The only tyrosine of the target, a thioredoxin from Bdellovibrionales, lay beside a phenylalanine in a helix bordering the site examined here. The site also took in a largely hydrophobic strand and an acidic C-terminal helix and tail. The binder was a helical miniprotein of 67 residues.

Target sequence: MATIELNDGNFRKTLDENSIVLVDFWAPWCGPCRIFGPVFEAVSEKFPDVVFGKVNTEVEQKLAAYFQIRSIPTLIAIRDKMVVDMVSGALPADQLERAVVQLKNMDMDEFLKQVEAEGDKD

Starting binder sequence: DFEAKYNEMLRTIELAKEGKMSKSEARFKALLIFFWIYRLKKEGKDPKITAEVLKNAYELVKKELPV

Predicted complex (target, then binder):
């Protein structure tokens, strides 16, 4: 399945059943969302083992507030029921593909190593 | 800000202990708050957020809200 529509009714179930989930927060009035939407759809066809979910923020205002969405489009990357990245703006397809590959290969130990590396730069 | 987000994380853990939020829901939210604290660190806007602070916050969530 390429992309699915997410709402309050299915969001938790989607996370419970799938370890790797990308979420595109968008709205019909958003110009850059109209550019990113087709990219999100096209890339989803290349990764059938990853859930590509879309949240219409005009309809799902509670979800948008829960994730503190301040601009759209915003892409949220979730691995094993944990948000590991949040990116604003329309990404080109090659950037999104690289992000998906990184997400598929990530684990919690790798994420914590990145956090420690950021601290050491001080 | 960091203090507000950290207090929200503590409150989320407390809600689970009080039975007002399921442990799985509380864990997801606490880790989401952890991610927001991590972003504040990465942006360099709060010198109080060190790697040790981030590690301790993550370990607290794991200890109090195990899978």
């Amino acid at each position: 399945m390429a992309t699915i529509e997410l709402n309050d009714g299915n969001f938790r179930k989607t996370l419970d059943e799938n370890s790797i989930v990308l979420v595109d927060f968008w709205a019909p009035w958003c110009g850059p969302c109209r550019i990113f939407g087709p990219v999100f759809e096209a890339v989803s066809e290349k990764f059938p083992d990853v859930v590509f979910g879309k949240v219409n923020t005009e309809v799902e205002q509670k979800l948008a507030a829960y994730f503190q969405i301040r601009s759209i489009p915003t892409l949220i990357a979730i691995r094993d029921k944990m948000v590991v990245d949040m990116v604003s703006g329309a990404l080109p397809a090659d950037q999104l593909e690289r992000a998906v590959v990184q997400l598929k290969n990530m684990d919690m130990d790798e994420f914590l190593k990145q956090v420690e590396a950021e601290g050491d730069k001080d | 800000d960091f203090e507000a987000k950290y207090n929200e994380m503590l409150r989320t853990i407390e809600l689970a202990k009080e039975g007002k939020m399921s442990k799985s829901e509380a864990r997801f939210k606490a880790l989401l708050i952890f991610f927001w604290i991590y972003r504040l660190k990465k942006e360099g806007k709060d010198p109080k957020i060190t790697a040790e602070v981030l590690k301790n916050a993550y370990e607290l969530v794991k200890k109090e809200l195990p899978v």

All structures and binding effects were computed, and none was measured. Each trial made substitutions in the best binder so far, the parent, and was compared with it. Initially, the binder's second helix lay across the target's aromatic pair, Tyr66 and Phe67, and its strand from Met82 to Met86, while the third helix met the target's C-terminal region.

In the presence of p.Lys29Gln/p.Leu31Val/p.Phe34Leu, predicted binding appeared greatly diminished. All three sites lay in the second helix. Gln29 only grazed target Tyr66, against which the lysine had rested. Val31 still reached target Met82, but Leu34 did not. The binder shifted, suggesting that the shorter side chains together supported it less well.

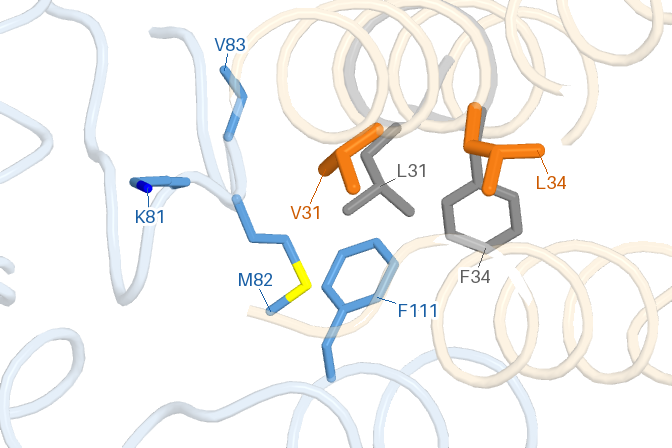
Binder p.Leu31Val/p.Phe34Leu near target Met82, Val83 and Phe111, with old side chains in gray, new ones in orange and target residues in blue. Here and below, any dashes link polar atoms that lie close in one sampled model; the text follows the consensus of the predictions, so the two can differ.

The p.Phe28Leu/p.Leu54Pro variant's modelled engagement with the target faded sharply. No reliable bound arrangement emerged. Binder Phe28 had sat among target Leu15, Tyr66, Phe67, Ile78, Lys81 and Val83, a pocket that leucine might underfill. Proline could also have distorted the third helix, where Leu54 had met target Val115.

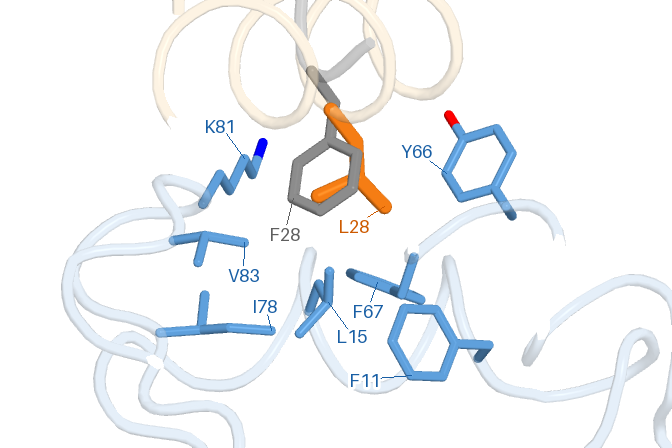
Binder p.Phe28Leu with target Leu15, Tyr66, Phe67, Ile78 and Val83.

The prediction for p.Leu32Tyr/p.Phe35Val flagged a possible affinity loss. Binder Tyr32 gained a hydrogen bond to the backbone of target Phe67 but left Tyr66. Val35 reached only Val84 and Met86 of the target strand, which the phenylalanine had covered from Val83 to Met86. The new bond apparently did not repay the lost packing.

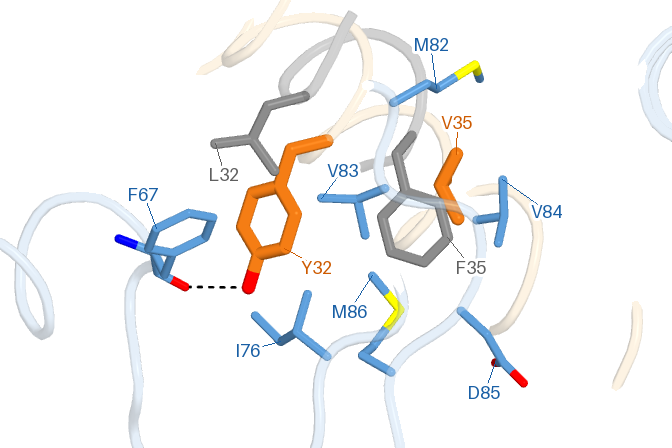
Binder p.Leu32Tyr/p.Phe35Val with target Phe67 and Val83 through Met86.

With p.Lys41Arg/p.Leu54Phe applied, binding was expected to stay about flat. Binder Arg41 kept the salt bridge to target Asp122 and added a hydrogen bond to the Glu118 backbone. Phe54 extended from target Val115 to Glu118 and Gly119. These additions brought no evident benefit, and the parent was retained.

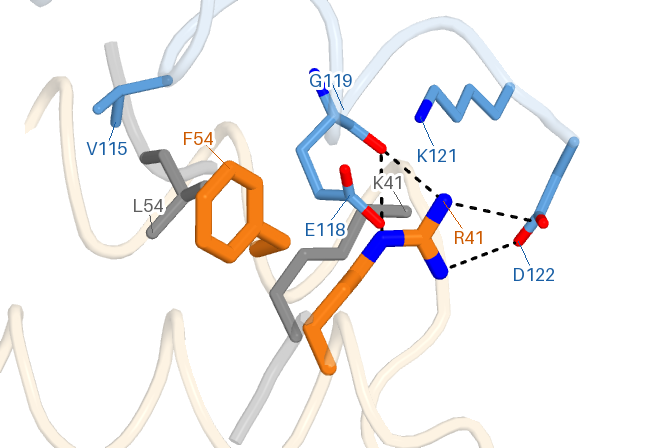
Binder p.Lys41Arg/p.Leu54Phe with target Val115, Glu118, Gly119 and Asp122.

For p.Lys5Pro/p.Leu54Phe, the computed change in binding was a decrease. Pro5 lost the lysine's faint contact with target Gln68. The binder moved, bringing Phe54 against target Met82, Phe111, Leu112 and Val115 while Phe28 left part of its pocket. Since Phe54 had been tolerated in the previous trial, proline in the first helix was the likelier cause.

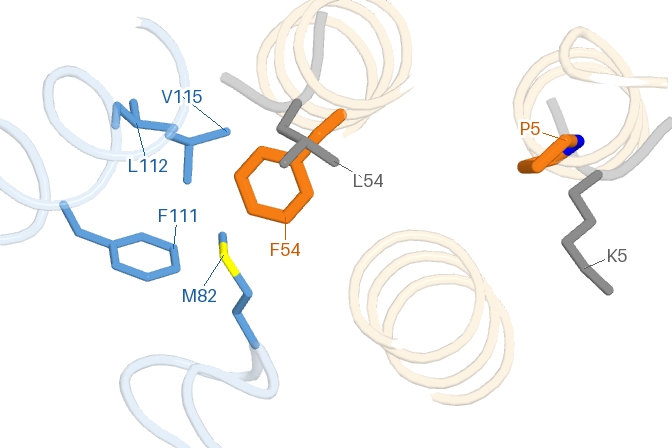
Binder p.Lys5Pro/p.Leu54Phe, with the old binder laid onto the new pose and target Met82, Phe111, Leu112 and Val115 drawn.

With p.Leu32Ile/p.Trp36Thr/p.Tyr58Val present, modelled binding appeared diminished. Binder Ile32 lost target Val83, Thr36 gave up Phe67 and scarcely reached Gln68, and Val58 moved from target Leu112 to Val115 and Glu116. The pose shifted as well. All three replacements were β-branched, a shape that generally suits helices poorly.

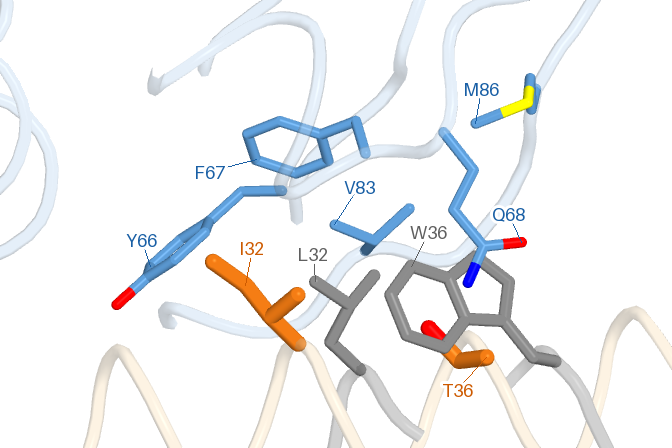
Binder p.Leu32Ile/p.Trp36Thr with target Tyr66, Phe67, Gln68 and Val83.

Predicted engagement of the p.Lys29Leu/p.Phe35Lys variant fell steeply. The binder could not be placed with confidence, so its new contacts were unknown. Putting a charge where Phe35 had covered the target's largely nonpolar strand was plausibly costly, although replacing Lys29 beside target Tyr66 may have contributed.

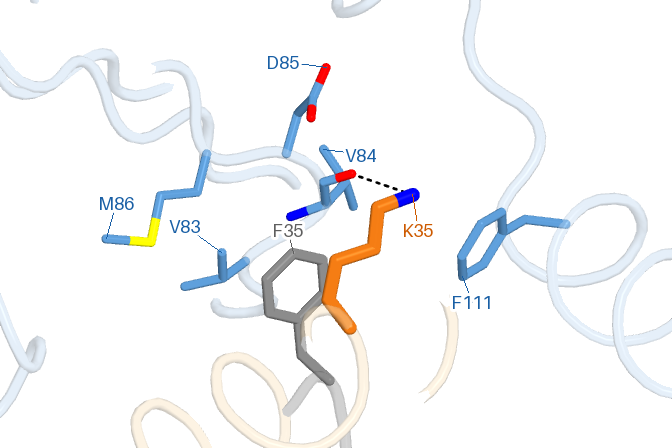
Binder p.Phe35Lys with target Val83, Val84, Asp85 and Met86.

For p.Glu25Lys/p.Phe34Tyr, the calculation pointed to a possible loss of affinity. Binder Lys25 largely withdrew from target Arg12, which the glutamate had touched, consistent with repulsion between positive charges. Tyr34 kept contact with target Met82, but the pose changed and binder Phe28 lost target Phe67, Ile78 and Lys81.

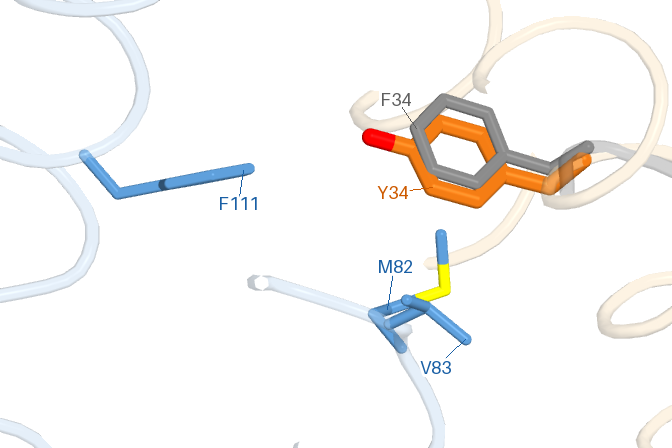
Binder p.Phe34Tyr near target Met82, Val83 and Phe111, with the old binder laid onto the new pose.

When p.Trp36Arg/p.Lys48Ser was applied, predicted binding stayed roughly level. Binder Arg36 exchanged the tryptophan's packing against target Phe67 for a hydrogen bond to its backbone and remained against Gln68, apparently an even trade. Loop position 48 made no lasting target contact in either form. The parent was kept.

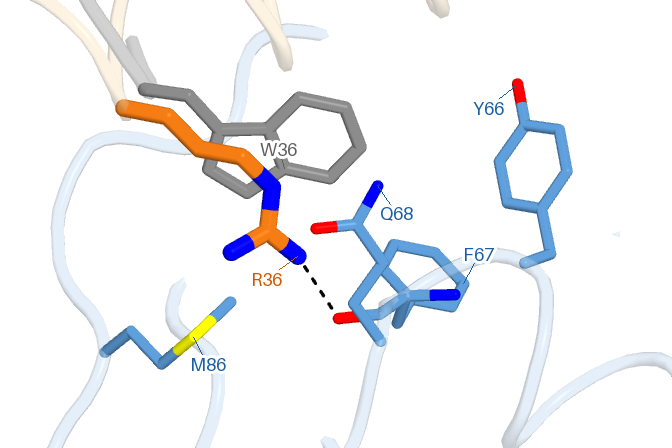
Binder p.Trp36Arg with target Tyr66, Phe67 and Gln68.

The computed effect of p.Glu25Asp/p.Ala51Ser on binding was an increase. Binder Asp25 formed a salt bridge with target Arg12, where glutamate had merely packed. In the third helix, Ser51 hydrogen-bonded to target Asp120, whereas alanine had rested on Gly119. Either polar pairing could have outweighed the lost bridge between binder Lys41 and target Asp122. This variant became the parent.

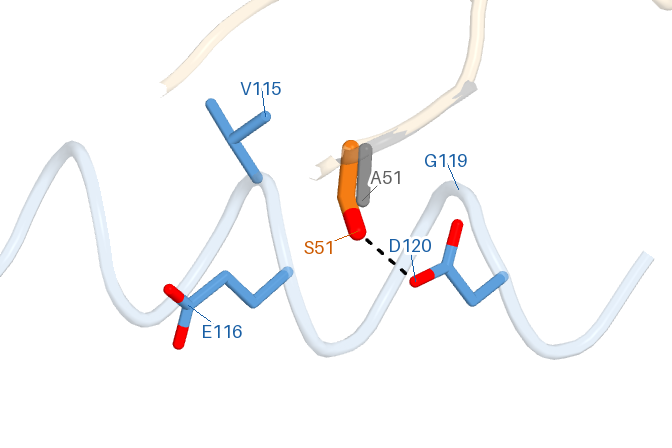
Binder p.Ala51Ser with target Gly119 and Asp120.

In the presence of p.Ser24Ala/p.Trp36Arg, predicted binding appeared essentially unaffected. Binder position 24 had only brushed target Arg12 and Lys81, so alanine had little to lose. Arg36 hydrogen-bonded to the target backbone at Tyr66 and Phe67, again seeming an adequate replacement for tryptophan. Neither substitution was carried forward.

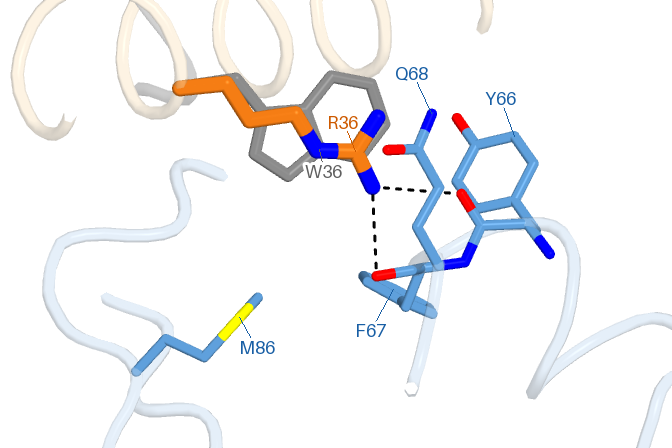
Binder p.Trp36Arg beside target Tyr66, Phe67, Gln68 and Met86.

The p.Phe34Met/p.Ser51Asn variant's engagement likely faded, according to the prediction. Binder Met34 held neither target Met82 nor Phe111, both touched by the parent's ring. Asn51 traded the serine's bonds to target Asp120 for one to the Val115 backbone. Lost nonpolar contact, a poorer polar fit or both could have been responsible.

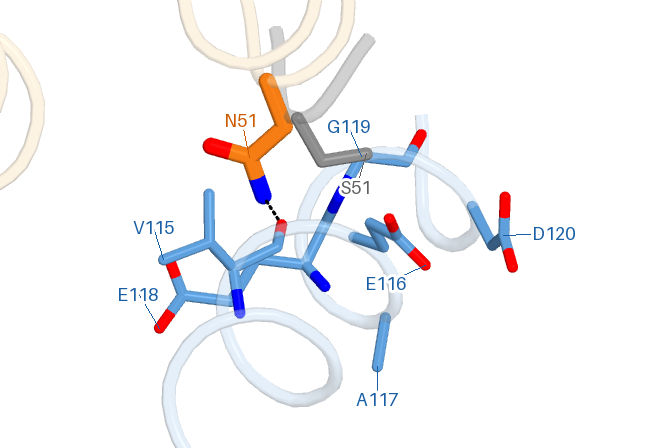
Binder p.Ser51Asn with target Val115, Glu118, Gly119 and Asp120.

The modelling of p.Phe35Lys/p.Tyr58Phe flagged a possible large drop in affinity. Of the target strand, binder Lys35 retained only Met86. Phe58 kept target Leu112 but exchanged Met82 and Met108 for Val115 and Glu116 as the binder shifted. A second steep decline involving Lys35 strengthened the inference that the strand favored an aromatic cover.

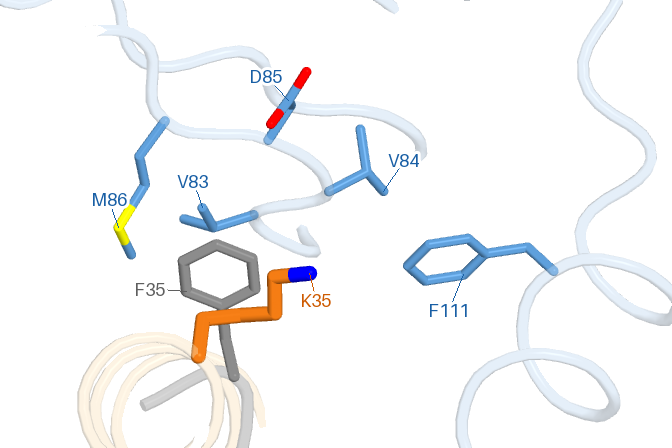
Binder p.Phe35Lys against the target strand from Val83 to Met86.

With p.Phe28Leu/p.Tyr38Trp applied, binding was expected to go down sharply. No dependable complex was obtained. Binder Tyr38 had touched target Phe111 and Val115 and hydrogen-bonded to Glu118, and the bulkier tryptophan may not have fitted there. However, Leu28 had now twice accompanied this result, implicating the loss of the pocket-filling ring.

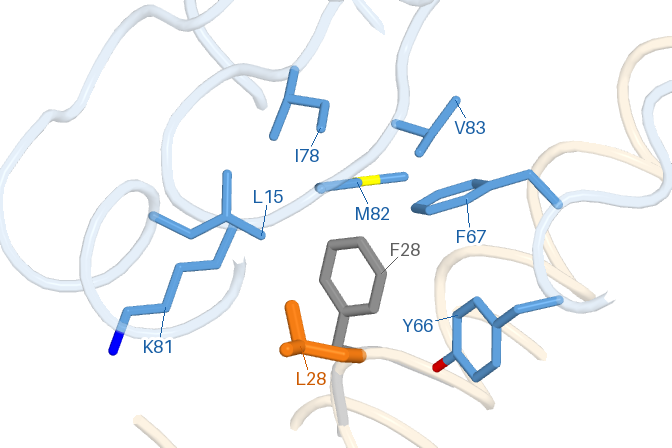
Binder p.Phe28Leu among target Leu15, Tyr66, Phe67 and Ile78, with the variant laid onto the earlier design's pose.

For p.Trp36Phe/p.Tyr38Arg, the predicted change in binding was an increase. Binder Phe36 kept target Phe67 and Gln68 and added Met86. Arg38 replaced the tyrosine's packing and hydrogen bond with a salt bridge to target Glu118, suiting that acidic helix. The pose shifted, moving binder Phe34 from target Met82 to Val115. Both substitutions entered the parent, although their contributions were not separated.

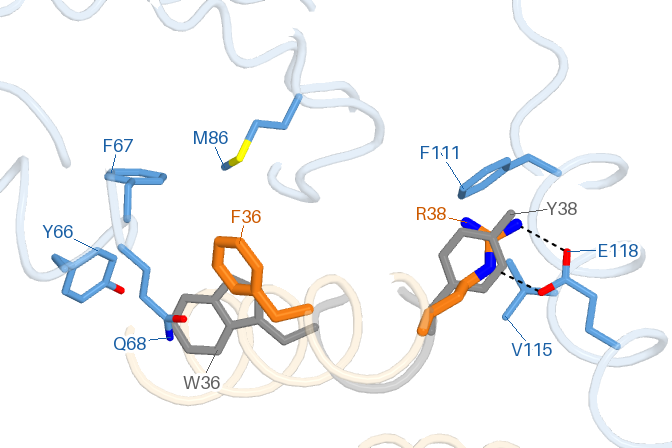
Binder p.Trp36Phe/p.Tyr38Arg with target Phe67, Gln68, Met86 and Glu118.

With p.Leu32Val/p.Leu54Tyr present, computed binding appeared reduced. Binder Val32 kept target Phe67 but lost Tyr66 and Val83. Tyr54 reached target Val115, Glu118 and Gly119 and bonded to the Val115 backbone, where leucine had made little contact. Those gains apparently did not compensate for thinner packing at the center.

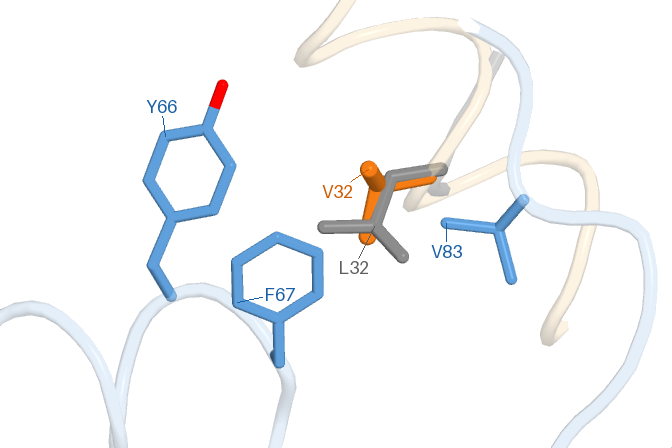
Binder p.Leu32Val with target Tyr66, Phe67 and Val83.

The p.Glu8Asp/p.Glu52Leu variant's predicted engagement remained about steady. Binder Asp8, in the first helix, lost a marginal contact with target Gln68, and Leu52, in the third, only skimmed target Gly119. Both positions seemed too peripheral to matter much, and the parent stood.

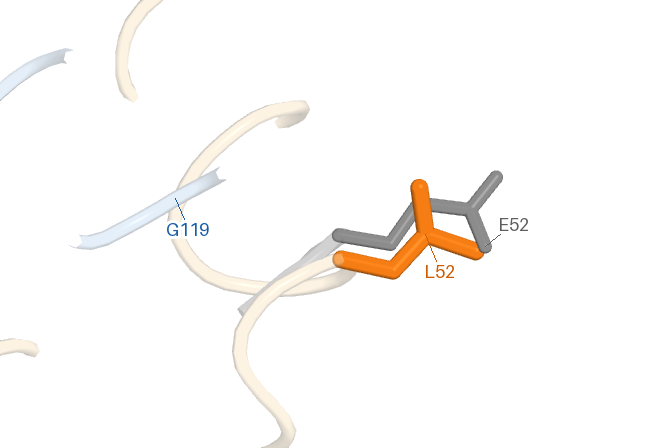
Binder p.Glu52Leu near target Gly119.

The prediction for p.Phe2Leu/p.Lys55Arg/p.Val67Gln flagged a possible affinity gain. Binder Arg55 gave up the lysine's salt bridge to target Asp120 and hydrogen-bonded to the Gly119 backbone. Binder positions 2 and 67 had no persistent target contact before or after. An approach between like charges, binder Lys5 and target Arg70, disappeared, but it had also vanished in the previous trial without benefit. The contacts did not clearly explain the gain. All three substitutions were kept.

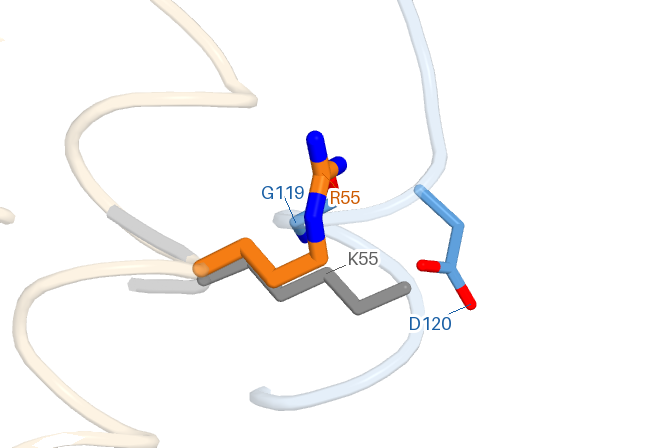
Binder p.Lys55Arg with target Gly119 and Asp120.

This last variant was the best overall, with a confidently modelled interface and far better predicted binding than the starting design. It carried p.Phe2Leu/p.Glu25Asp/p.Trp36Phe/p.Tyr38Arg/p.Ala51Ser/p.Lys55Arg/p.Val67Gln.

Final binder sequence: DLEAKYNEMLRTIELAKEGKMSKSDARFKALLIFFFIRRLKKEGKDPKITSEVLRNAYELVKKELPQ

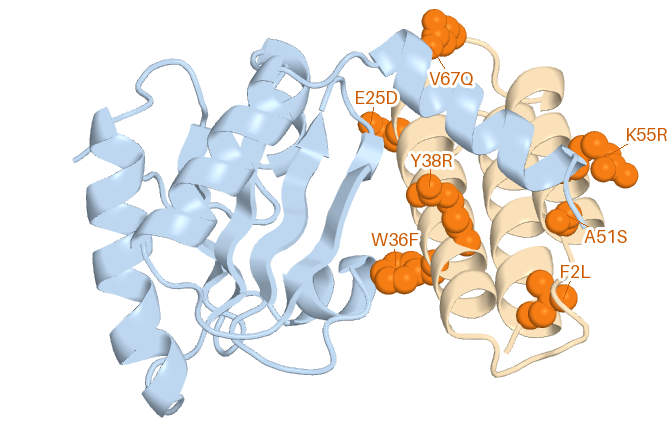
The final complex, with the target in pale blue, the binder in pale orange and side chains that differ from the start as orange spheres.

Although no substitution was tested alone, the predictions favored a hydrophobic center on the binder's second helix. Phe28 filled the pocket beside the target's aromatic pair, Leu32 spanned target Tyr66, Phe67 and Val83, and Phe35 covered the target strand. Every variant that altered one of these fared worse, as did those altering neighboring Lys29 or Phe34. Binder position 36 was more permissive, accepting arginine and carrying phenylalanine in the best design.

Around that center, the predictions favored polar side chains matched to the target: aspartate at binder position 25 for target Arg12, arginine at 38 for target Glu118, and serine at 51 and arginine at 55 for hydrogen bonds to the target's C-terminal end. They disfavored variants with smaller or β-branched residues at the center, lysine over the target strand or opposite target Arg12, or proline within a helix. Extra contacts from larger residues at binder position 54 brought no predicted gain.